Reading a nanobody interface on a DUF600 protein

A phenylalanine on one of the target's strands marks this site, which also takes in a helix face and nearby loop residues. The target is a DUF600 family protein from Bifidobacterium, possibly one domain of it, and the binder is a nanobody. All structures and effects here are computational predictions assessed at the interface, not measurements.

Target sequence: MNDIEMVQGIFPIIAQRLPKNWQRMVFRASYGEDAYSMEYYVRKSNGVFIQCFEMPGVKEDNLLSDFVTMDKMIEGYRRSLDKKDLWWRMTLAVNADGTFKVDYDYDQIEEADDTWEARYLK

Starting nanobody: QVQLQESGGGLVQAGGSLRLSCTTSGLIFILAVLSWFRQAPGEEREFVGAIVGFSDRGDYADSVKGRFTISRDNAKNTFYLQMNSLKTEDTAVYYCAATNILRPEGEEPRLYWGQGTQVTVSS

Folding the sequences together gives this model.
């Protein structure tokens, strides 16, 4: 599995939850030794990002179930990597026109959420 | 190789209904934008409607809203245009089209077309 195939697997799961007029979605997955965390943010044309757990009409249990399914796909890609390529966090940004970018962070140094948000939630 | 093939066109009376089909191959169907266009004689090709292969949410031209519906059968890699309350103005060659929903930044979108099927609405 390559990272394009991983993105093609996880994006439909996220997209089913998105409001009709979404413009940009930013997904973050962080992997520790025994745990992961996942969240995404959605922006409409008004420029305001809403976190996935705060989206109207989206139930927390459904999001958590989505993340379990997505974890299997992301770990499928992540486990295929050589040790030097093993990242601890991925960021997937998708625009409504279908373009995407995926970035990886390799240093296990926690940064403040404000720094990550300033980089990605534009 | 991506291929799209329309079927189901024909002659129908105004007020009637017709269902078009588009069978696809060579693309990841659930990750495609699946769309219909039409072209009347002497006119430019115009957008009719679109859906995404994993979603039931459709987007439609104003001229067909409430009358036309796009649906899909993922197991058959086929999507449909249900046309109801047909008007003579709906007479056109109808084309199905598809493009990948996702691509890396910097890559050009690719739009794939069928060959078209004629719909004629008589008064």
């Amino acid at each position: 599995m390559n990272d394009i195939e991983m993105v093609q697997g996880i994006f439909p799961i996220i997209a089913q939850r998105l409001p009709k007029n979404w413009q940009r979605m930013v997904f973050r997955a962080s992997y520790g030794e025994d745990a992961y965390s996942m969240e995404y943010y959605v922006r409409k044309s008004n420029g305001v990002f809403i976190q996935c757990f705060e989206m109207p009409g989206v139930k927390e249990d459904n999001l958590l179930s989505d993340f379990v399914t997505m974890d299997k796909m992301i770990e499928g890609y992540r486990r295929s990597l050589d040790k030097k390529d093993l990242w601890w966090r991925m960021t997937l940004a998708v625009n409504a026109d279908g373009t995407f970018k995926v970035d990886y962070d390799y240093d296990q140094i926690e940064e403040a959420d404000d720094t990550w948000e300033a980089r990605y939630l534009k | 190789q991506v291929q799209l093939q329309e079927s189901g066109g024909g002659l129908v009376q105004a007020g009637g209904s017709l269902r078009l089909s588009c069978t696809t191959s060579g693309l990841i169907f659930i990750l495609a934008v699946l769309s219909w266009f039409r072209q009347a004689p002497g006119e430019e090709r115009e957008f009719v409607g679109a859906i995404v292969g994993f979603s039931d949410r459709g987007d439609y031209a104003d001229s067909v809203k409430g009358r036309f519906t796009i649906s899909r059968d993922n197991a058959k890699n086929t999507f449909y245009l249900q046309m109801n309350s047909l008007k003579t103005e709906d007479t056109a060659v109808y084309y199905c089209a598809a493009t990948n929903i996702l691509r890396p930044e910097g890559e050009e979108p690719r739009l794939y077309w069928g060959q078209g099927t004629q719909v004629t609405v008589s008064s």

Numbering runs sequentially along each chain, not by an antibody scheme. Each trial mutates the parent sequence, the best nanobody so far, and is compared with it.

Q: What does I101→L do in CDR3?

A: The modelled interaction gets stronger, and L101 is kept. Isoleucine only grazes target F11 and G98, and leucine likewise skims D97, G98 and T99. However, binder L102 gains contact with target Q8, so moving the side-chain branch may help its neighbour settle.

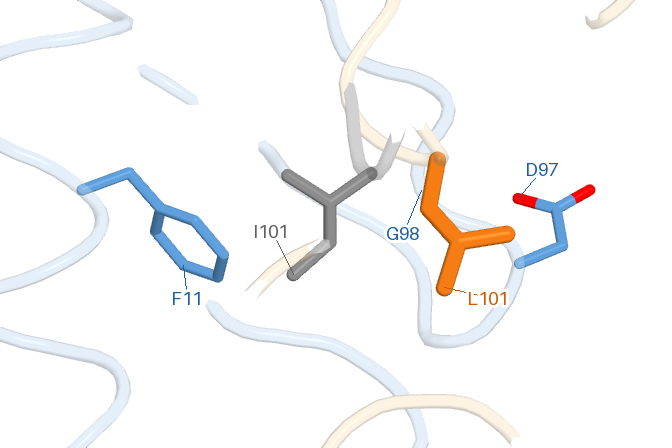
I101→L near target F11, D97 and G98, with the old side chain gray, the new one orange and target residues blue. Dashes in these pictures mark polar contacts in a single prediction; the text goes by what most predictions agree on, which may be fewer bonds.

Q: How does F54→R + L102→Y fare?

A: The predicted effect is strongly negative, and both are dropped. In the parent sequence, F54 of CDR2 rests on target F11 and A15, while L102 of CDR3 lies against V7, Q8, F11 and F100. The variant has no reliable placement. Either charge on a nonpolar surface or an oversized ring could be responsible.

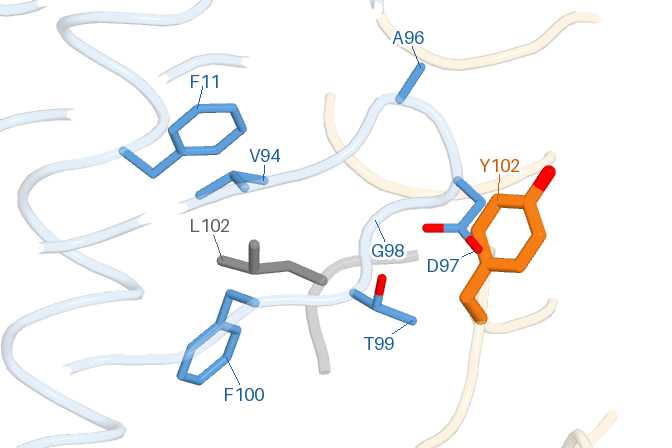
L102→Y, overlaid on the earlier pose, near target F11, G98 and F100.

Q: What follows from E105→D in CDR3?

A: The nanobody is predicted to bind more weakly, so E105 stays. Glutamate pairs its backbone with target F100 and leans on K101, whereas the aspartate variant cannot be positioned with confidence. The charge is unchanged, suggesting that length or backbone preference matters.

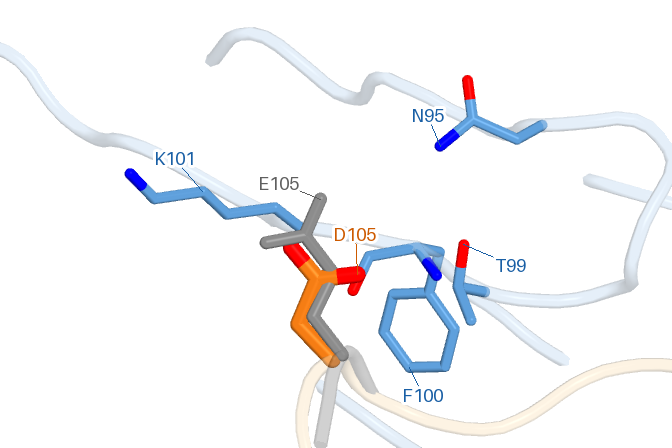
E105→D beside target T99, F100 and K101.

Q: And E105→P at the same position?

A: The modelled interaction gets much weaker, and proline is discarded. Its binding geometry is uncertain, but proline lacks an amide hydrogen and restricts the backbone, which could break the pairing with target F100.

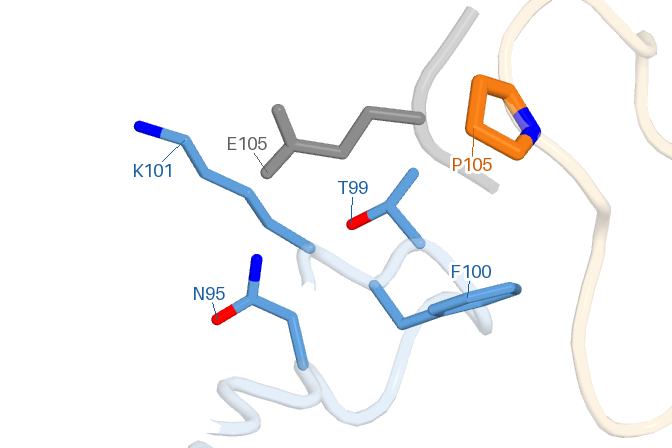
E105→P beside target T99, F100 and K101.

Q: What happens with L31→N in CDR1?

A: The predicted effect is positive, and N31 joins the parent sequence. Leucine simply touches target P12. Asparagine keeps that contact and hydrogen-bonds to both the side chain and backbone of Q8, so a small polar group appears to suit this spot. Elsewhere, binder F54 meets P12 and binder R103 forms a salt bridge with target D97.

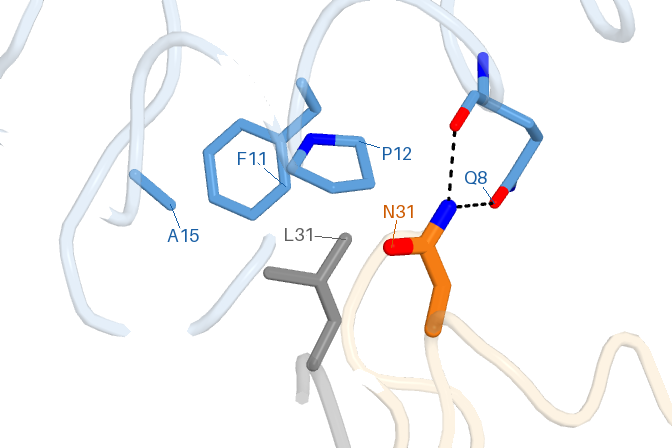
L31→N near target Q8, F11 and P12.

Q: How does F54→Y in CDR2 compare?

A: This variant is predicted to bind much more tightly and is carried forward. The ring's contacts shift from target P12, A15 and Q16 to F11, P12 and A15. Binder L101 now rests on target G98, and L102 reaches V7 and makes a backbone hydrogen bond to Q8, although the R103 salt bridge is lost. The added hydroxyl shows no hydrogen bond of its own, so the benefit may come from better overall seating.

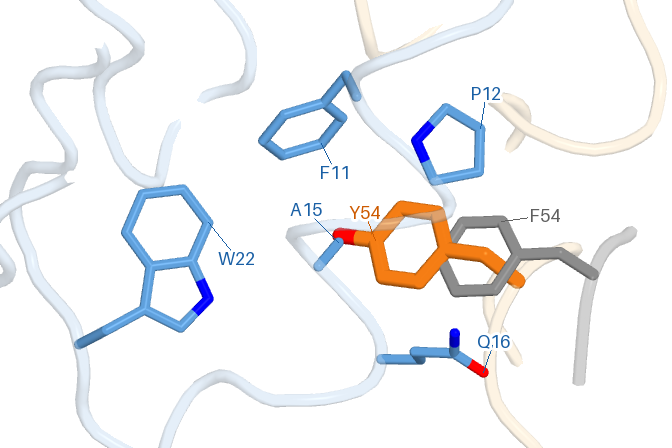
F54→Y among target F11, P12, A15 and Q16.

Q: What is the result of L101→A?

A: The modelled interaction weakens, and leucine remains. Alanine only brushes target D97, G98 and T99, and is probably too short to reproduce leucine's fit against G98.

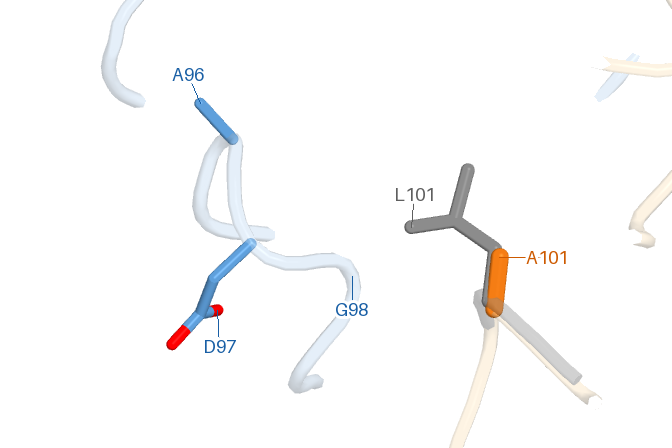
L101→A near target A96, D97 and G98.

Q: What about I28→Y + L111→T?

A: Predicted binding is tighter, and both mutations are retained. In CDR1, tyrosine extends isoleucine's contact with target Q8 to E5, a helical turn away. Position 111 in CDR3 has no lasting target contact with either residue. Binder R57 also comes near the positive charge of target K20. The ring's wider coverage is a plausible explanation, but neither mutation is tested alone.

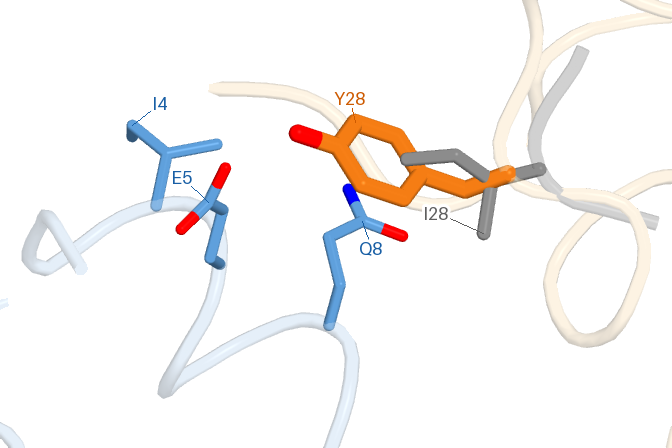
I28→Y near target I4, E5 and Q8.

Q: Where does R57→D + E105→Q lead?

A: The predicted effect is about neutral, so the parent sequence stands. In CDR2, aspartate removes arginine's like-charge approach to target K20 but also loses the contact. Glutamine preserves the backbone pairing with target F100. Position 105 may not need a charge, though the two effects could offset each other.

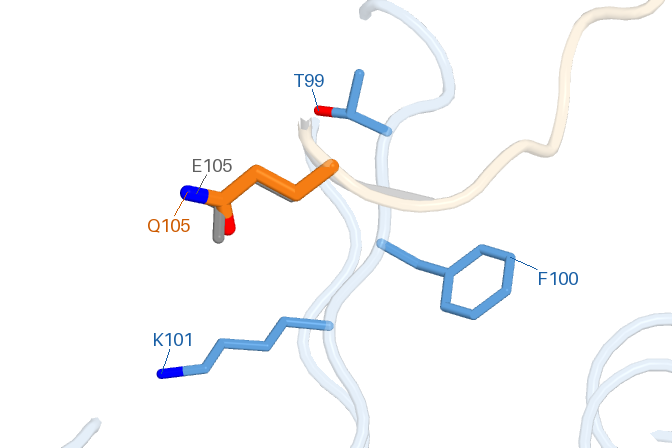
E105→Q beside target T99, F100 and K101.

Q: What does L102→Q do?

A: The nanobody is predicted to bind far more weakly, and the mutation is rejected. Leucine sits among target V7, Q8, F11 and F100, while glutamine leaves the model without a dependable arrangement. A polar amide probably suits this largely hydrophobic patch poorly.

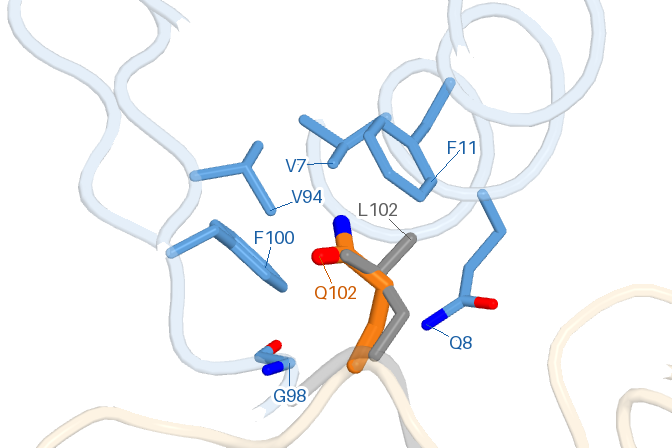
L102→Q, overlaid on the earlier pose, among target V7, Q8, F11 and F100.

Q: How does N31→T fare?

A: The modelled interaction is essentially unchanged, and N31 stays. Threonine still touches target P12 and hydrogen-bonds to Q8, but loses the bond to its backbone. That bond therefore seems dispensable.

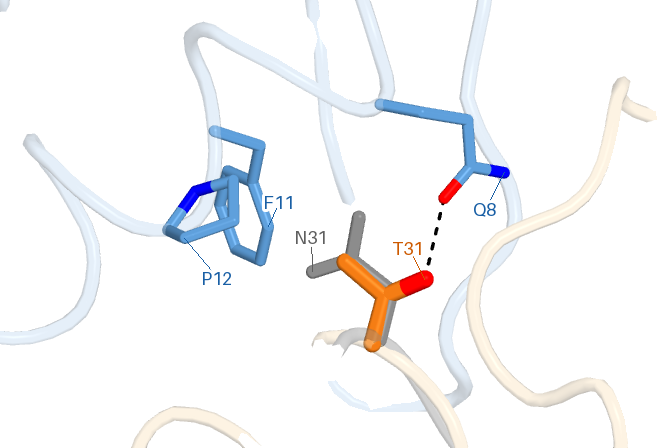
N31→T near target Q8, F11 and P12.

Q: And R57→K?

A: Predicted binding is about the same, so R57 remains. Both long, positive side chains lie against target K20 with like charges close together, consistent with the lack of change.

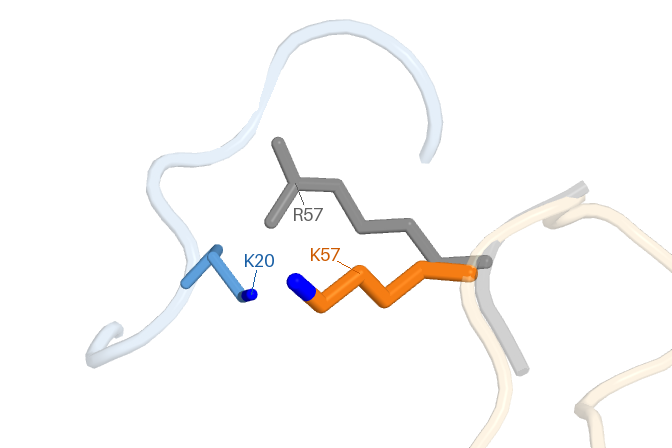
R57→K beside target K20.

Q: What comes of L101→N + P104→N in CDR3?

A: The predicted effect is negative, and neither is kept. N101 only skims target D97 and G98, giving up leucine's closer fit. N104 touches target F100 as proline does, and binder E105 regains contact with target K101. Poorer packing at 101 or the loss of proline's rigidity could explain the decline.

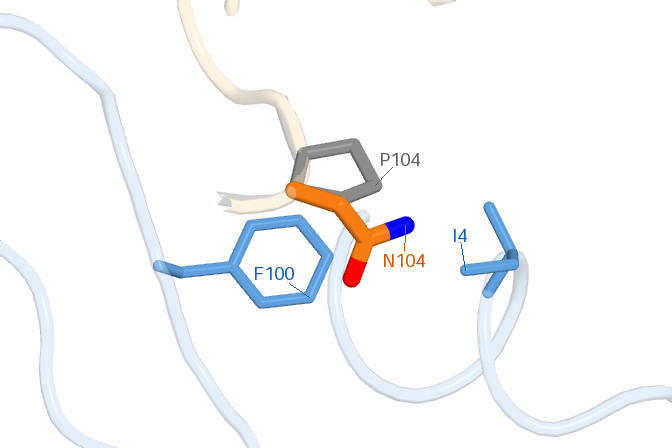
P104→N near target I4 and F100.

Q: What happens with N31→V + L101→W?

A: The modelled interaction gets weaker, leaving the parent sequence in place. Valine keeps target P12 but loses the hydrogen bonds to Q8. Tryptophan spreads over target F11, W22, D97 and G98 and bonds to the A96 backbone. Meanwhile, binder Y54 loses P12, and L102 loses V7 and its hydrogen bond to Q8. The large ring may displace its neighbours, but its effect cannot be separated from valine's.

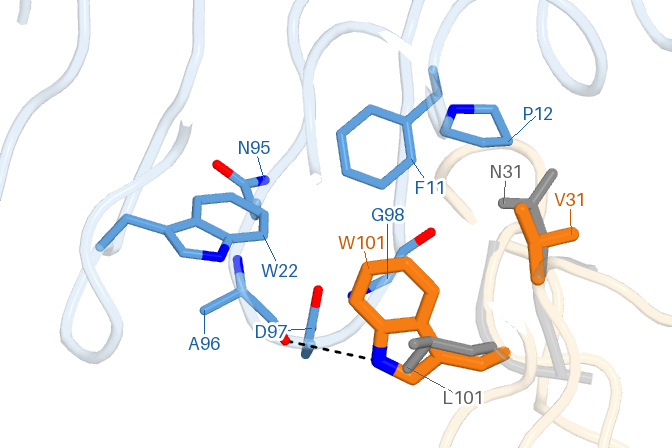
N31→V + L101→W near target F11, P12, W22, A96, D97 and G98.

Q: How does Y54→F + R103→E turn out?

A: Predicted binding is far weaker, and both are set aside. In the parent sequence, Y54 covers target F11, P12 and A15. R103 in CDR3 pairs its backbone with G98 and F100, bonds to the D97 backbone and touches T99. The variant's position is unresolved. Phenylalanine undoes an earlier large gain, and glutamate may also be repelled by target D97.

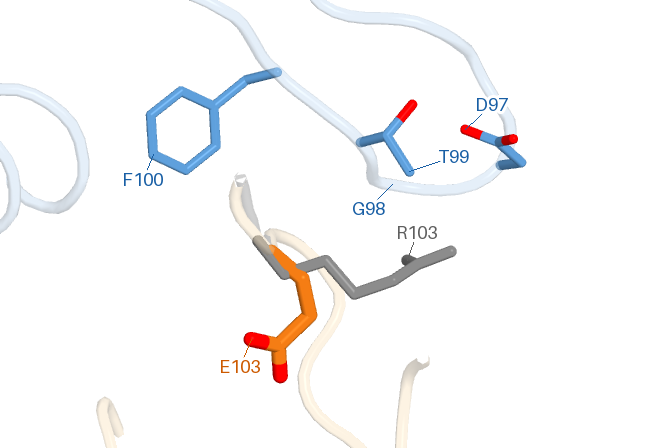
R103→E near target D97, G98, T99 and F100.

The best design overall carries I28→Y + L31→N + F54→Y + I101→L + L111→T. It is predicted to bind much more tightly than the starting nanobody, with a confidently modelled interface.

Final nanobody: QVQLQESGGGLVQAGGSLRLSCTTSGLYFINAVLSWFRQAPGEEREFVGAIVGYSDRGDYADSVKGRFTISRDNAKNTFYLQMNSLKTEDTAVYYCAATNLLRPEGEEPRTYWGQGTQVTVSS

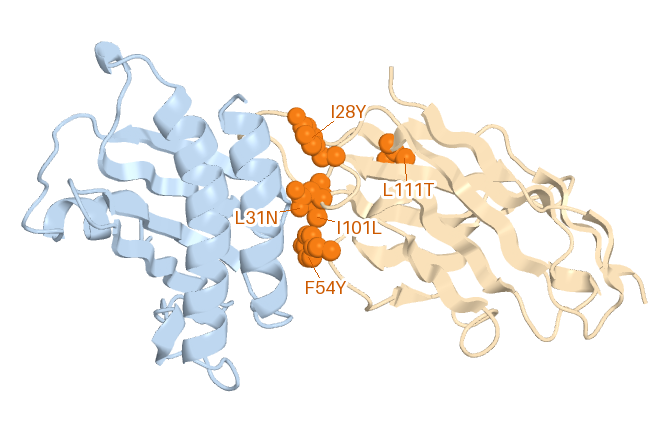
The final complex, with the target pale blue, the binder pale orange and side chains that differ from the start as orange spheres.

The predictions favor a CDR3 that pairs with the target strand at G98 and F100 through R103 and E105, with P104 against F100. They favor leucine at binder 102 for the patch around target V7, F11 and F100, and leucine at 101 against G98. Along the target helix, they favor tyrosine at binder 54 over F11, P12 and A15, a small hydrogen-bonding residue at 31 for Q8, and possibly tyrosine at 28. Binder 57 appears tolerant. They argue against glutamine at 102, alanine at 101, and aspartate or proline at 105. Paired mutations also cast doubt on arginine at 54, valine at 31, tryptophan or asparagine at 101, tyrosine at 102, glutamate at 103 and asparagine at 104.